The binder covers a broad, mostly helical surface of a DNA alkylation repair protein from an Erysipelotrichaceae bacterium. Lysines and arginines are plentiful there, interspersed with acidic and hydrophobic side chains. All structures and binding outcomes here are computed predictions, and none comes from an assay.

Target sequence: MNTTVSSILEEIAPLANETTQRIYNKQGMQEKILGINKGPLRKLAIKIKTNHKLGLELWESNIFEARIISSMILDPAQLDITSLENLIKQSTSTMVIDELTFEVFESIKDPKTYIDQWMNHPDLRLQRSAWNMAIVLIHRKKLTDQEMEDLYTIIEEKLLSTEPIVQYEMNRCLCEIGITHPKFTERCLALGERLGLYKEMKVSKGCTSPYAPDWINAVLRRK

The starting design, a 65-residue minibinder: MKIEEIFRELMDNGNFSNSFEVAEAFADALEENGFSSSEGEKLISALESGSHRHIDYDKLIEKYL

Computed backbone of the complex, before any changes:
Amino acid sequence: MNTTVSSILEEIAPLANETTQRIYNKQGMQEKILGINKGPLRKLAIKIKTNHKLGLELWESNIFEARIISSMILDPAQLDITSLENLIKQSTSTMVIDELTFEVFESIKDPKTYIDQWMNHPDLRLQRSAWNMAIVLIHRKKLTDQEMEDLYTIIEEKLLSTEPIVQYEMNRCLCEIGITHPKFTERCLALGERLGLYKEMKVSKGCTSPYAPDWINAVLRRK
Amino acid sequence: MKIEEIFRELMDNGNFSNSFEVAEAFADALEENGFSSSEGEKLISALESGSHRHIDYDKLIEKYL
């Protein structure tokens, strides 16, 4: 199979739609947008499997959908902290940044080192990725109680003053601590209520508010 | 709509970055369509504990739904 950047772009171009394009354009990313949902892109990436060279070539196109596919086909074993920083700093799409972060996480030998280096980095995109890595470690019960106390303290002190690109993930981290660690649940509920972040945010029918007390309680009620 | 179709439509049209988001959205979609989230519990649990790399939802449907 002759899989190239051009052949991929030709294959996915007919899948573009105006609704998706409008949604992506509202996010204000600098990448060129075709307007294709991730589902079809994921199906194509699964067919391609791992192809690091093609992944880098797709990334260089500066096309949003190509970077989503790139994130899914890059060889995580060929990436290190410096190369990941370089890729992340090229994107202004949180969707691209998050896709790359979660796709490579499983191959990172010491994700706590990334978290330590990135959580206070001057580039907010790296800070966002650090919080997302912390969320995975919380879900997998890989943080000690003291490490969770340290995150809780940072959230308590900084959540309301943090820029939106990082703030949403910090708030999510608070929720995930409260959901996955019962000894922290009441404290996370109380902190979320005291800080009030997203309390007045309107959400679509059937969606759970990002307001931490509502989110934590909604998930715990399902369990 | 069938549970399998709910999940397929979710994955085709959604813009999820990780399997935790998929699990949460699937639980919500089940309840919105008149099912209990417990009817998808095996898939939801697999998404919560599984790898974020290459979420292959055709394989997930085959195995869990």
């Amino acid at each position: 199979m002759n899989t190239t950047v051009s052949s991929i772009l030709e294959e996915i171009a007919p899948l573009a739609n105006e609704t998706t394009q409008r949604i992506y354009n509202k996010q204000g990313m600098q990448e060129k947008i075709l307007g294709i949902n991730k589902g079809p892109l994921r199906k194509l990436a699964i067919k391609i499997k791992t192809n690091h060279k093609l992944g880098l070539e797709l990334w260089e196109s500066n096309i949003f959908e190509a970077r989503i596919i790139s994130s899914m086909i890059l060889d995580p074993a060929q990436l290190d902290i410096t190369s990941l920083e370089n890729l992340i700093k090229q994107s202004t799409s949180t969707m691209v940044i998050d896709e790359l972060t979660f796709e490579v996480f499983e191959s990172i030998k010491d994700p706590k080192t990334y978290i330590d280096q990135w959580m206070n980095h001057p580039d907010l995109r790296l800070q966002r990725s650090a919080w997302n890595m912390a969320i995975v470690l919380i879900h997998r019960k890989k943080l000690t109680d003291q490490e969770m106390e340290d995150l809780y303290t940072i959230i308590e002190e900084k959540l309301l003053s943090t820029e939106p690109i990082v703030q949403y993930e910090m708030n999510r981290c608070l929720c995930e601590i409260g959901i996955t660690h019962p000894k922290f649940t009441e404290r996370c509920l109380a902190l979320g209520e005291r800080l009030g972040l997203y309390k007045e945010m309107k959400v679509s029918k059937g969606c759970t508010s990002p307001y931490a007390p509502d989110w934590i309680n909604a998930v715990l009620r399902r369990k | 709509m069938k549970i399998e179709e709910i999940f397929r439509e979710l994955m085709d049209n959604g813009n999820f970055s990780n399997s935790f988001e998929v699990a949460e959205a699937f639980a919500d979609a089940l309840e919105e369509n008149g099912f209990s989230s417990s009817e998808g519990e095996k898939l939801i649990s697999a998404l919560e504990s599984g790898s974020h790399r290459h979420i292959d939802y055709d394989k997930l449907i085959e195995k869990y739904l």

Each mutant is made from the best design so far, the current lead, and compared with it. Mutations are always in the binder, and the residues they contact belong to the target.

## Position 51

Serine 51, a loop residue grazing target Glu106 and Arg140, changes to threonine. The mutation is predicted to be neutral and is not kept. Threonine packs on Glu106 and binder His52 gains hydrogen bonds, but losses elsewhere, including binder Arg53's salt bridge, may offset this.

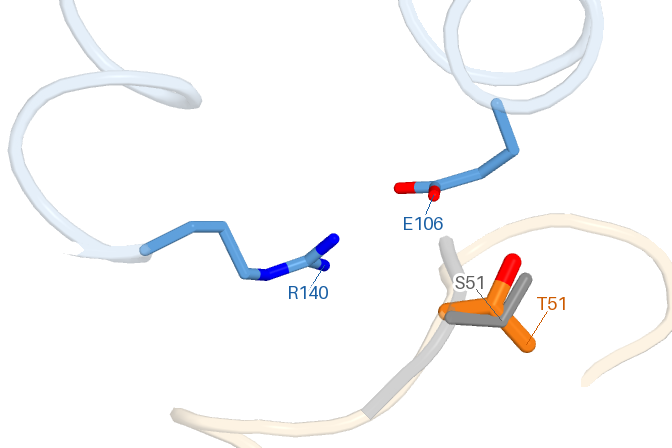
Serine 51 to threonine near Glu106 and Arg140, with the old side chain gray, the new one orange and target residues blue. Throughout, dashed lines are the polar contacts of just the one model drawn; the discussion ignores those that don't recur across predictions.

## Position 17

Serine 17 to tryptophan replaces a loop residue that hydrogen-bonds to target Lys38 and packs on Asp98 and Phe102. This is predicted to be deleterious. Tryptophan adds contacts with Met95 and Glu99 but gives up the Lys38 bond, and binder Asn15 loses contacts. The ring probably disturbs a loop suited to something smaller.

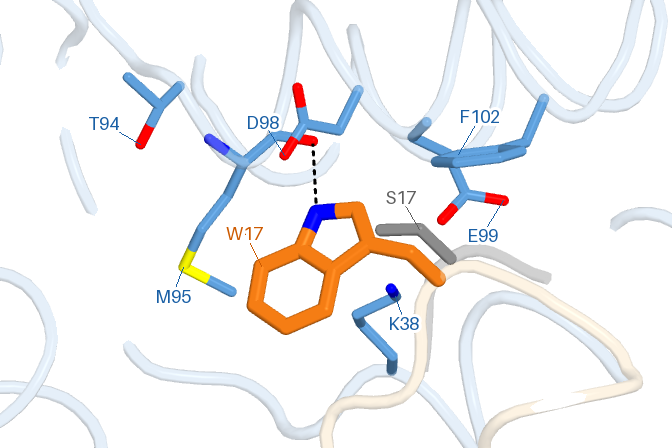
Serine 17 to tryptophan among target Lys38, Met95, Asp98, Glu99 and Phe102.

## Positions 13, 14, 52 and 53

This mutant combines asparagine 13 to phenylalanine, glycine 14 to alanine, histidine 52 to alanine and arginine 53 to lysine. The first two barely reach the target, and His52 packs on Phe102. Arg53, in a loop, hydrogen-bonds to the backbone of Met72 and Leu74, packs on Pro76 and pairs with Glu103. The set is predicted to be strongly deleterious, leaving no reliable pose. Lysine may not reproduce arginine's bonding, though no single change can be blamed.

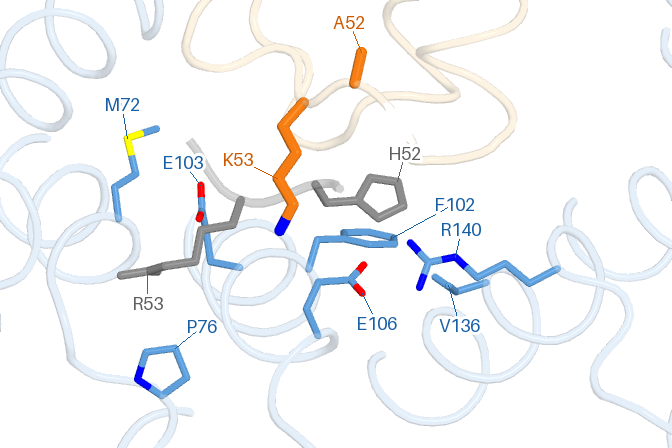
Arginine 53 to lysine and histidine 52 to alanine, overlaid on the lead's pose near target Met72, Phe102 and Glu103.

## Positions 16, 28, 48 and 51

Phenylalanine 16 to asparagine, aspartate 28 to valine, glutamate 48 to lysine and serine 51 to arginine come together. Phe16's backbone bonds to target Arg42, Asp28 and Glu48 pair with Arg222 and Lys223, and Ser51 grazes Glu106 and Arg140. The result is predicted to be severely deleterious, with no dependable placement. Adding positive charge opposite basic residues is one plausible cause.

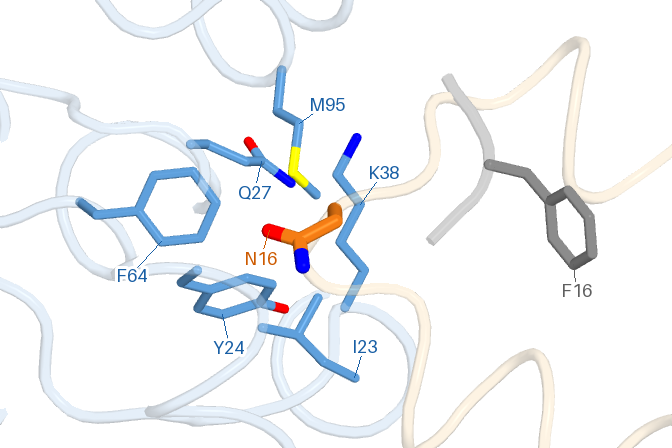
Phenylalanine 16 to asparagine, overlaid on the lead's pose near target Tyr24, Lys38 and Met95.

## Positions 13, 18, 56 and 58

Here the mutations are asparagine 13 to glutamine, asparagine 18 to lysine, aspartate 56 to phenylalanine and aspartate 58 to glutamate. Asn18 packs on target Phe102 and Asp56 on Ile46, while the others make only glancing contact. Together they are predicted to be strongly deleterious. No trustworthy pose emerges, and the old contacts do not explain why.

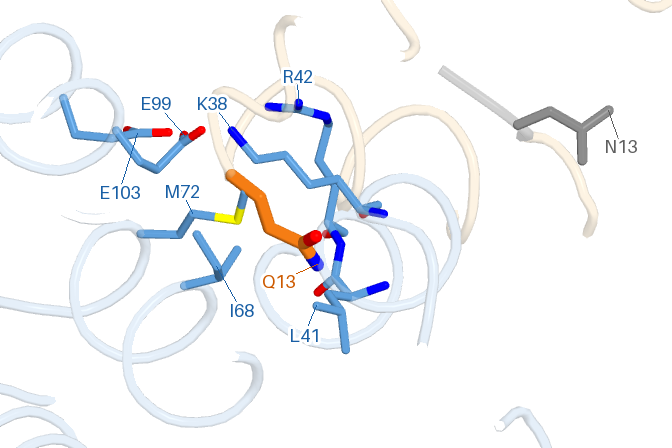
Asparagine 13 to glutamine, overlaid on the lead's pose near target Lys38, Arg42 and Glu99.

## Position 53

Arginine 53 to valine alters only the residue that engages target Met72, Leu74, Pro76 and Glu103. It is predicted to be severely deleterious, and the binder has no convincing pose. Short, nonpolar valine cannot supply those hydrogen bonds or the charge, suggesting that the arginine is an anchor.

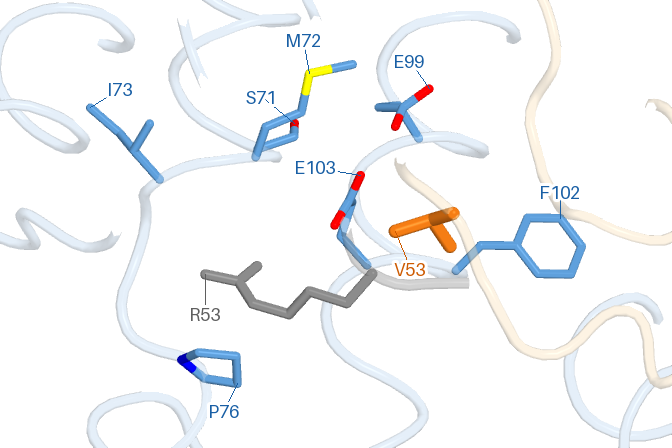
Arginine 53 to valine, overlaid on the lead's pose near target Met72, Pro76 and Glu103.

## Positions 12, 27, 32 and 51

Aspartate 12 to serine joins alanine 27 to glutamine, glutamate 32 to valine and serine 51 to glycine. Asp12 pairs with target Lys43 and Ala27 packs on Arg222; the others touch little or nothing. This mutant is predicted to be deleterious. Both interactions fade, and binder Asn15 leaves target Tyr24, so the cost may be cumulative.

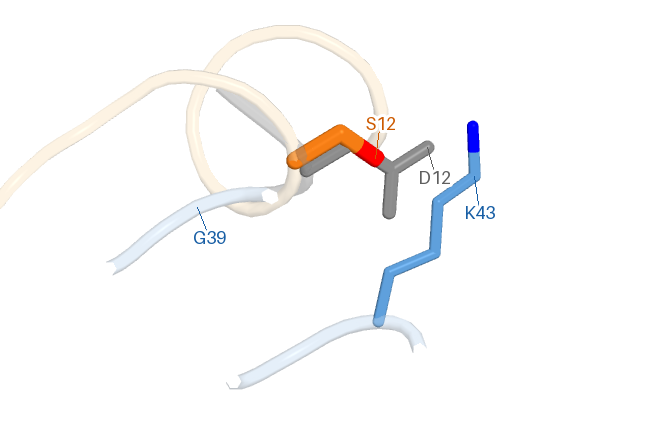
Aspartate 12 to serine near target Gly39 and Lys43, with the old binder overlaid on the new pose.

## Positions 12, 20, 37 and 54

The changes are aspartate 12 to glutamate, phenylalanine 20 to alanine, serine 37 to arginine and histidine 54 to phenylalanine. Asp12 pairs with target Lys43, Phe20 packs on Val136 and His139, Ser37 brushes Arg222, and His54 bonds to Met72's backbone. The combination is predicted to be deleterious. The pose shifts, Ala20 keeps only His139, and Phe54 lacks a side-chain donor for Met72; either loss could contribute.

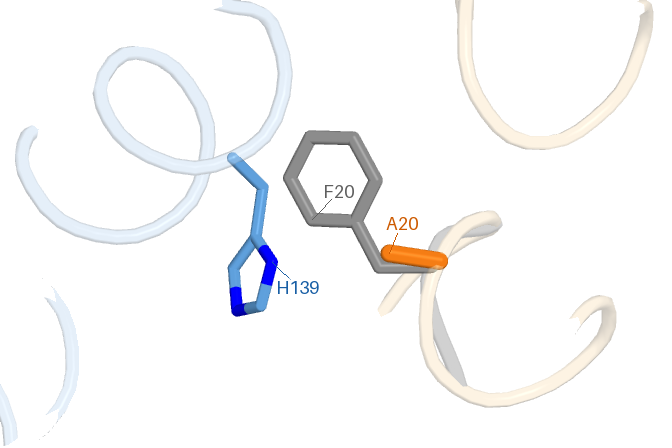
Phenylalanine 20 to alanine beside target His139, with the old binder overlaid on the new pose.

## Positions 11, 28, 53 and 58

Methionine 11 to serine accompanies aspartate 28 to glutamate, arginine 53 to glycine and aspartate 58 to threonine. Met11 and Asp58 skim the target, Asp28 pairs with Arg222, and Arg53 holds the site around Met72. The mutant is predicted to be strongly deleterious and finds no reliable pose. Given the valine result, losing Arg53 could be explanation enough.

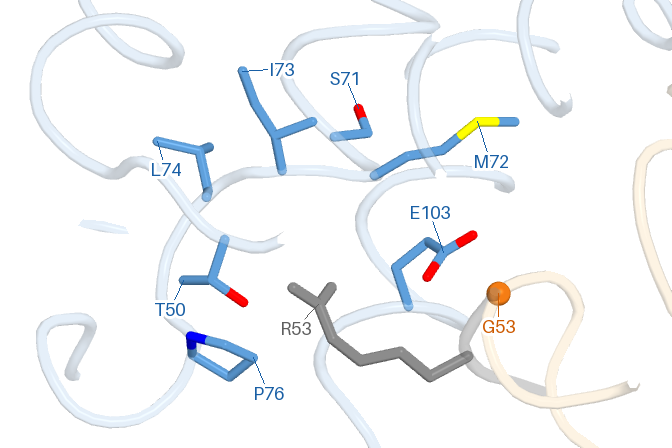
Arginine 53 to glycine, overlaid on the lead's pose near target Met72, Leu74, Pro76 and Glu103.

## Position 24

Glutamate 24 to tyrosine changes a second-helix residue that pairs with target Arg172 but sits close to the like-charged Glu176. The mutation is predicted to be beneficial, and this mutant becomes the current lead. Tyrosine hydrogen-bonds to His139 and Glu176 and packs on Glu176, Trp215 and Val219. Relieving repulsion while covering a hydrophobic patch probably outweighs the lost salt bridge. Elsewhere, binder Arg53 gains a bond to target Thr50.

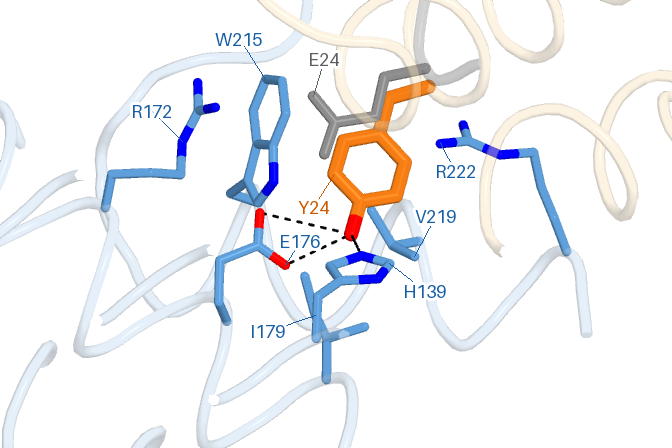
Glutamate 24 to tyrosine among target His139, Arg172, Glu176, Trp215 and Val219.

## Position 12

Aspartate 12 to glutamate lengthens the first-helix residue paired with target Lys43. The effect is predicted to be neutral, so the current lead stands. The salt bridge survives, apparently accommodating either length.

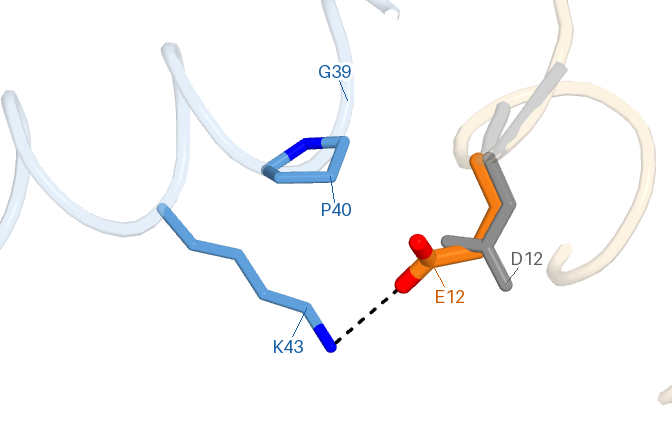
Aspartate 12 to glutamate beside target Gly39, Pro40 and Lys43.

## Positions 18, 20, 27 and 56

This mutant carries asparagine 18 to threonine, phenylalanine 20 to histidine, alanine 27 to glutamate and aspartate 56 to glutamine. The originals pack on target Phe102, Ile135 and His139, Arg222, and Ile46, respectively. The set is predicted to be strongly deleterious. Thr18 keeps Phe102 and His20 bonds to His139, but packing on Ile135, Arg222 and Ile46 weakens or vanishes, and binder Tyr24 loses Trp215. These scattered losses likely add up.

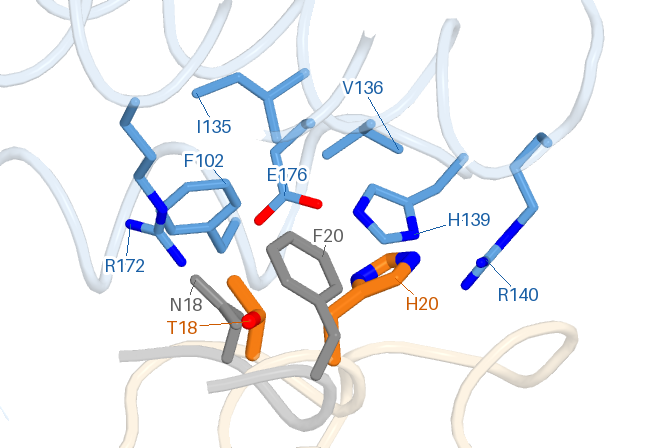
Phenylalanine 20 to histidine and asparagine 18 to threonine near target Phe102, Ile135 and His139.

## Position 12 again

Aspartate 12 to tryptophan puts a large ring in place of target Lys43's salt-bridge partner. This is predicted to be neutral and is not retained. Tryptophan packs on Pro40 instead, suggesting that the salt bridge is replaceable.

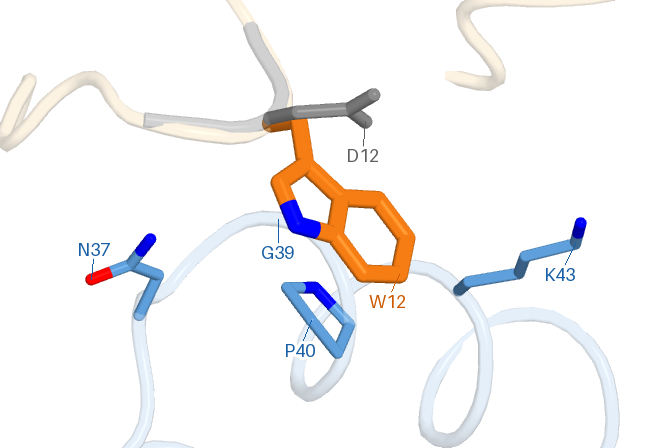
Aspartate 12 to tryptophan near target Asn37, Pro40 and Lys43.

## Position 53 again

Arginine 53, now bonded to target Thr50 and the Met72 and Leu74 backbone and packed on Pro76, changes to tyrosine. The swap is predicted to be deleterious. Tyrosine lies against Phe102 and Glu106 instead, and this packing seems a poor substitute for arginine's hydrogen bonds.

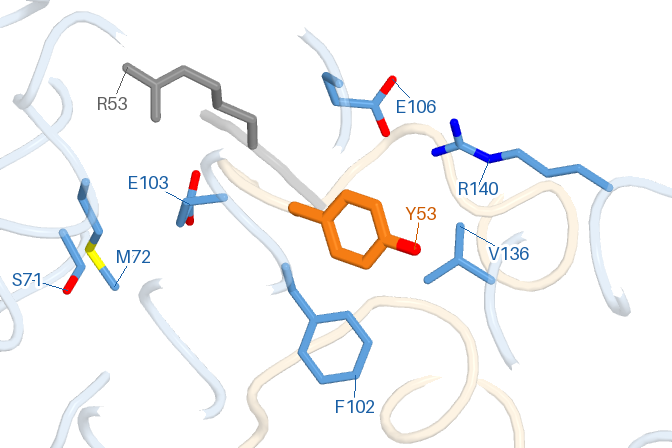
Arginine 53 to tyrosine near target Met72, Phe102 and Glu106.

## Positions 24, 27, 53 and 57

Tyrosine 24 to isoleucine comes with alanine 27 to glycine, arginine 53 to phenylalanine and tyrosine 57 to glutamate. Tyr24 occupies the target's Glu176 and Trp215 patch, Ala27 meets Arg222, Arg53 holds the Met72 site, and Tyr57 grazes Arg42. The outcome is predicted to be severely deleterious, without a credible pose. Removing the hydrogen-bonding groups at both 24 and 53 is a likely cause.

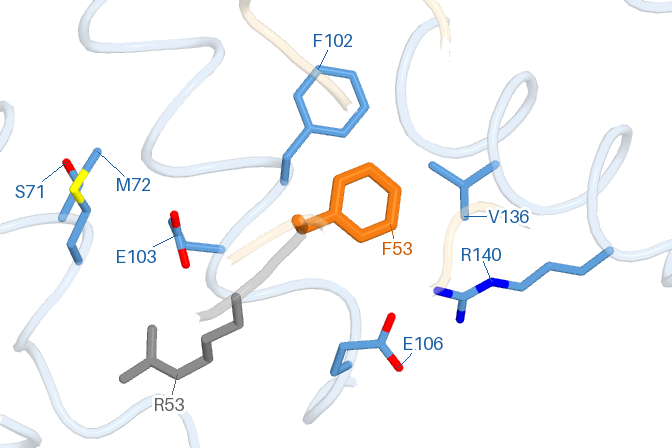
Arginine 53 to phenylalanine near target Met72, Phe102 and Glu103.

## Positions 17, 48, 51 and 52

Serine 17 to tryptophan returns alongside glutamate 48 to threonine, serine 51 to lysine and histidine 52 to valine. Ser17 bonds to target Lys38, Glu48 pairs with Lys223 and bonds through its backbone to Arg140, and the others touch lightly. This mutant is predicted to be strongly deleterious. Trp17 again forfeits the Lys38 bond, Thr48's backbone switches to His139, and Val52 loses steady contact. Tryptophan, unfavorable alone, probably explains part of the drop.

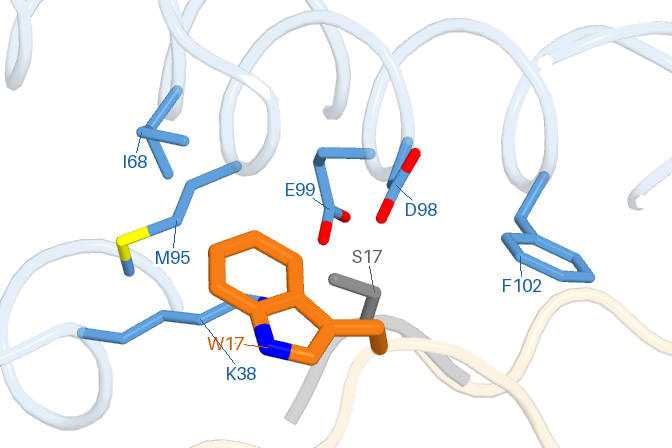
Serine 17 to tryptophan among target Lys38, Ile68, Met95 and Glu99.

## Position 28

Aspartate 28 to asparagine neutralizes a second-helix residue paired with target Arg222. The change is predicted to be neutral, leaving the current lead in place. A new hydrogen bond to Thr208 may compensate for the salt bridge.

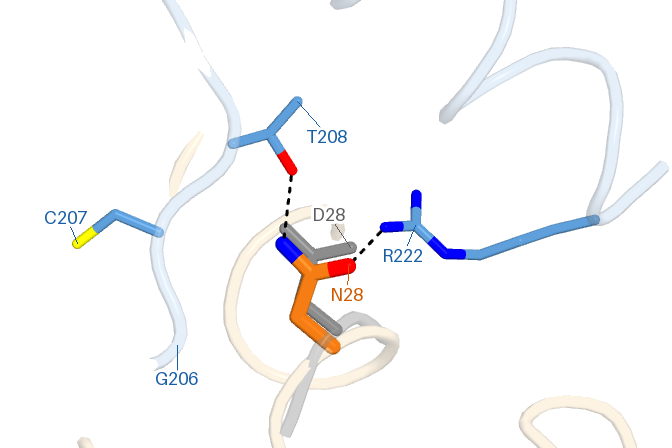
Aspartate 28 to asparagine near target Thr208 and Arg222.

## Positions 12, 18, 48 and 50

Aspartate 12 to glutamate is combined with asparagine 18 to aspartate, glutamate 48 to alanine and glycine 50 to serine. Asp12 pairs with target Lys43, Asn18 packs on Phe102, Glu48 pairs with Lys223, and the backbones at 48 and 50 bond to Arg140. The combination is predicted to be beneficial and becomes the current lead.

Asp18 keeps Phe102 and adds a salt bridge to Arg172. Both Arg140 bonds persist, and binder Phe20 gains packing on Val136 and Arg140. The Lys43 and Lys223 salt bridges disappear, with Glu12's backbone bonding to Asn37. Asp18's new charge pair is a plausible contributor, but no mutant isolates it.

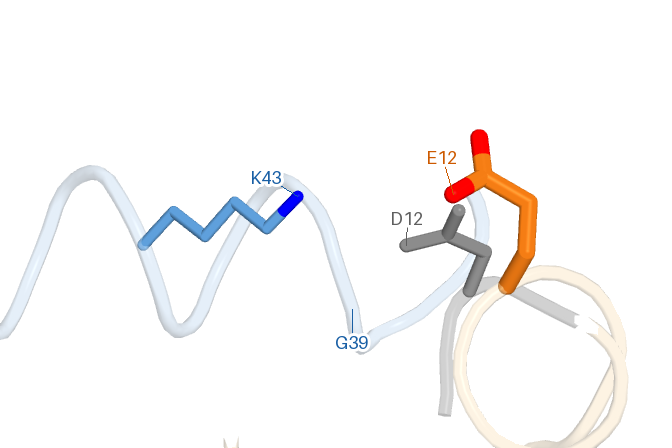
Aspartate 12 to glutamate near target Gly39 and Lys43.

## What the target wants

This last mutant is the best design overall, carrying Glu12, Asp18, Tyr24, Ala48 and Ser50. It has a confidently modelled interface and is predicted to bind far better than the starting design.

Final sequence: MKIEEIFRELMENGNFSDSFEVAYAFADALEENGFSSSEGEKLISALASSSHRHIDYDKLIEKYL

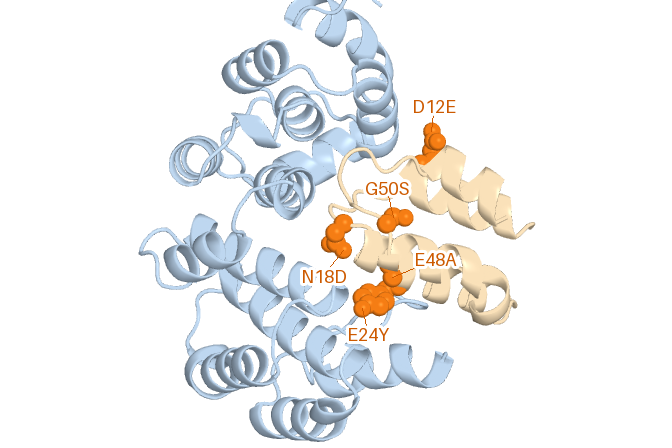
The final complex, with the target pale blue, the binder pale orange and side chains that differ from the start as orange spheres.

Single mutations give the clearest guidance. The predictions favor arginine at binder position 53, bonding to target Thr50 and the backbone around Leu74. They favor tyrosine at 24, whose hydroxyl suits Glu176 and whose ring covers Ile179, Trp215 and Val219. At 17, small polar serine is preferred beside Lys38.

With less direct support, they favor phenylalanine at 20 against target Val136 and His139, acids at 18 and 21 facing Arg172, and alanine at 27 against Arg222. Backbone bonds from 48 and 50 to Arg140 and hydrogen bonds from binder Asn15 and His54 also appear worth preserving. Positions 12, 28 and 51 tolerate some substitutions.

The predictions argue against replacing Arg53, putting bulk at 17, or returning an acid to 24 beside target Glu176, however attractive its salt bridge looks.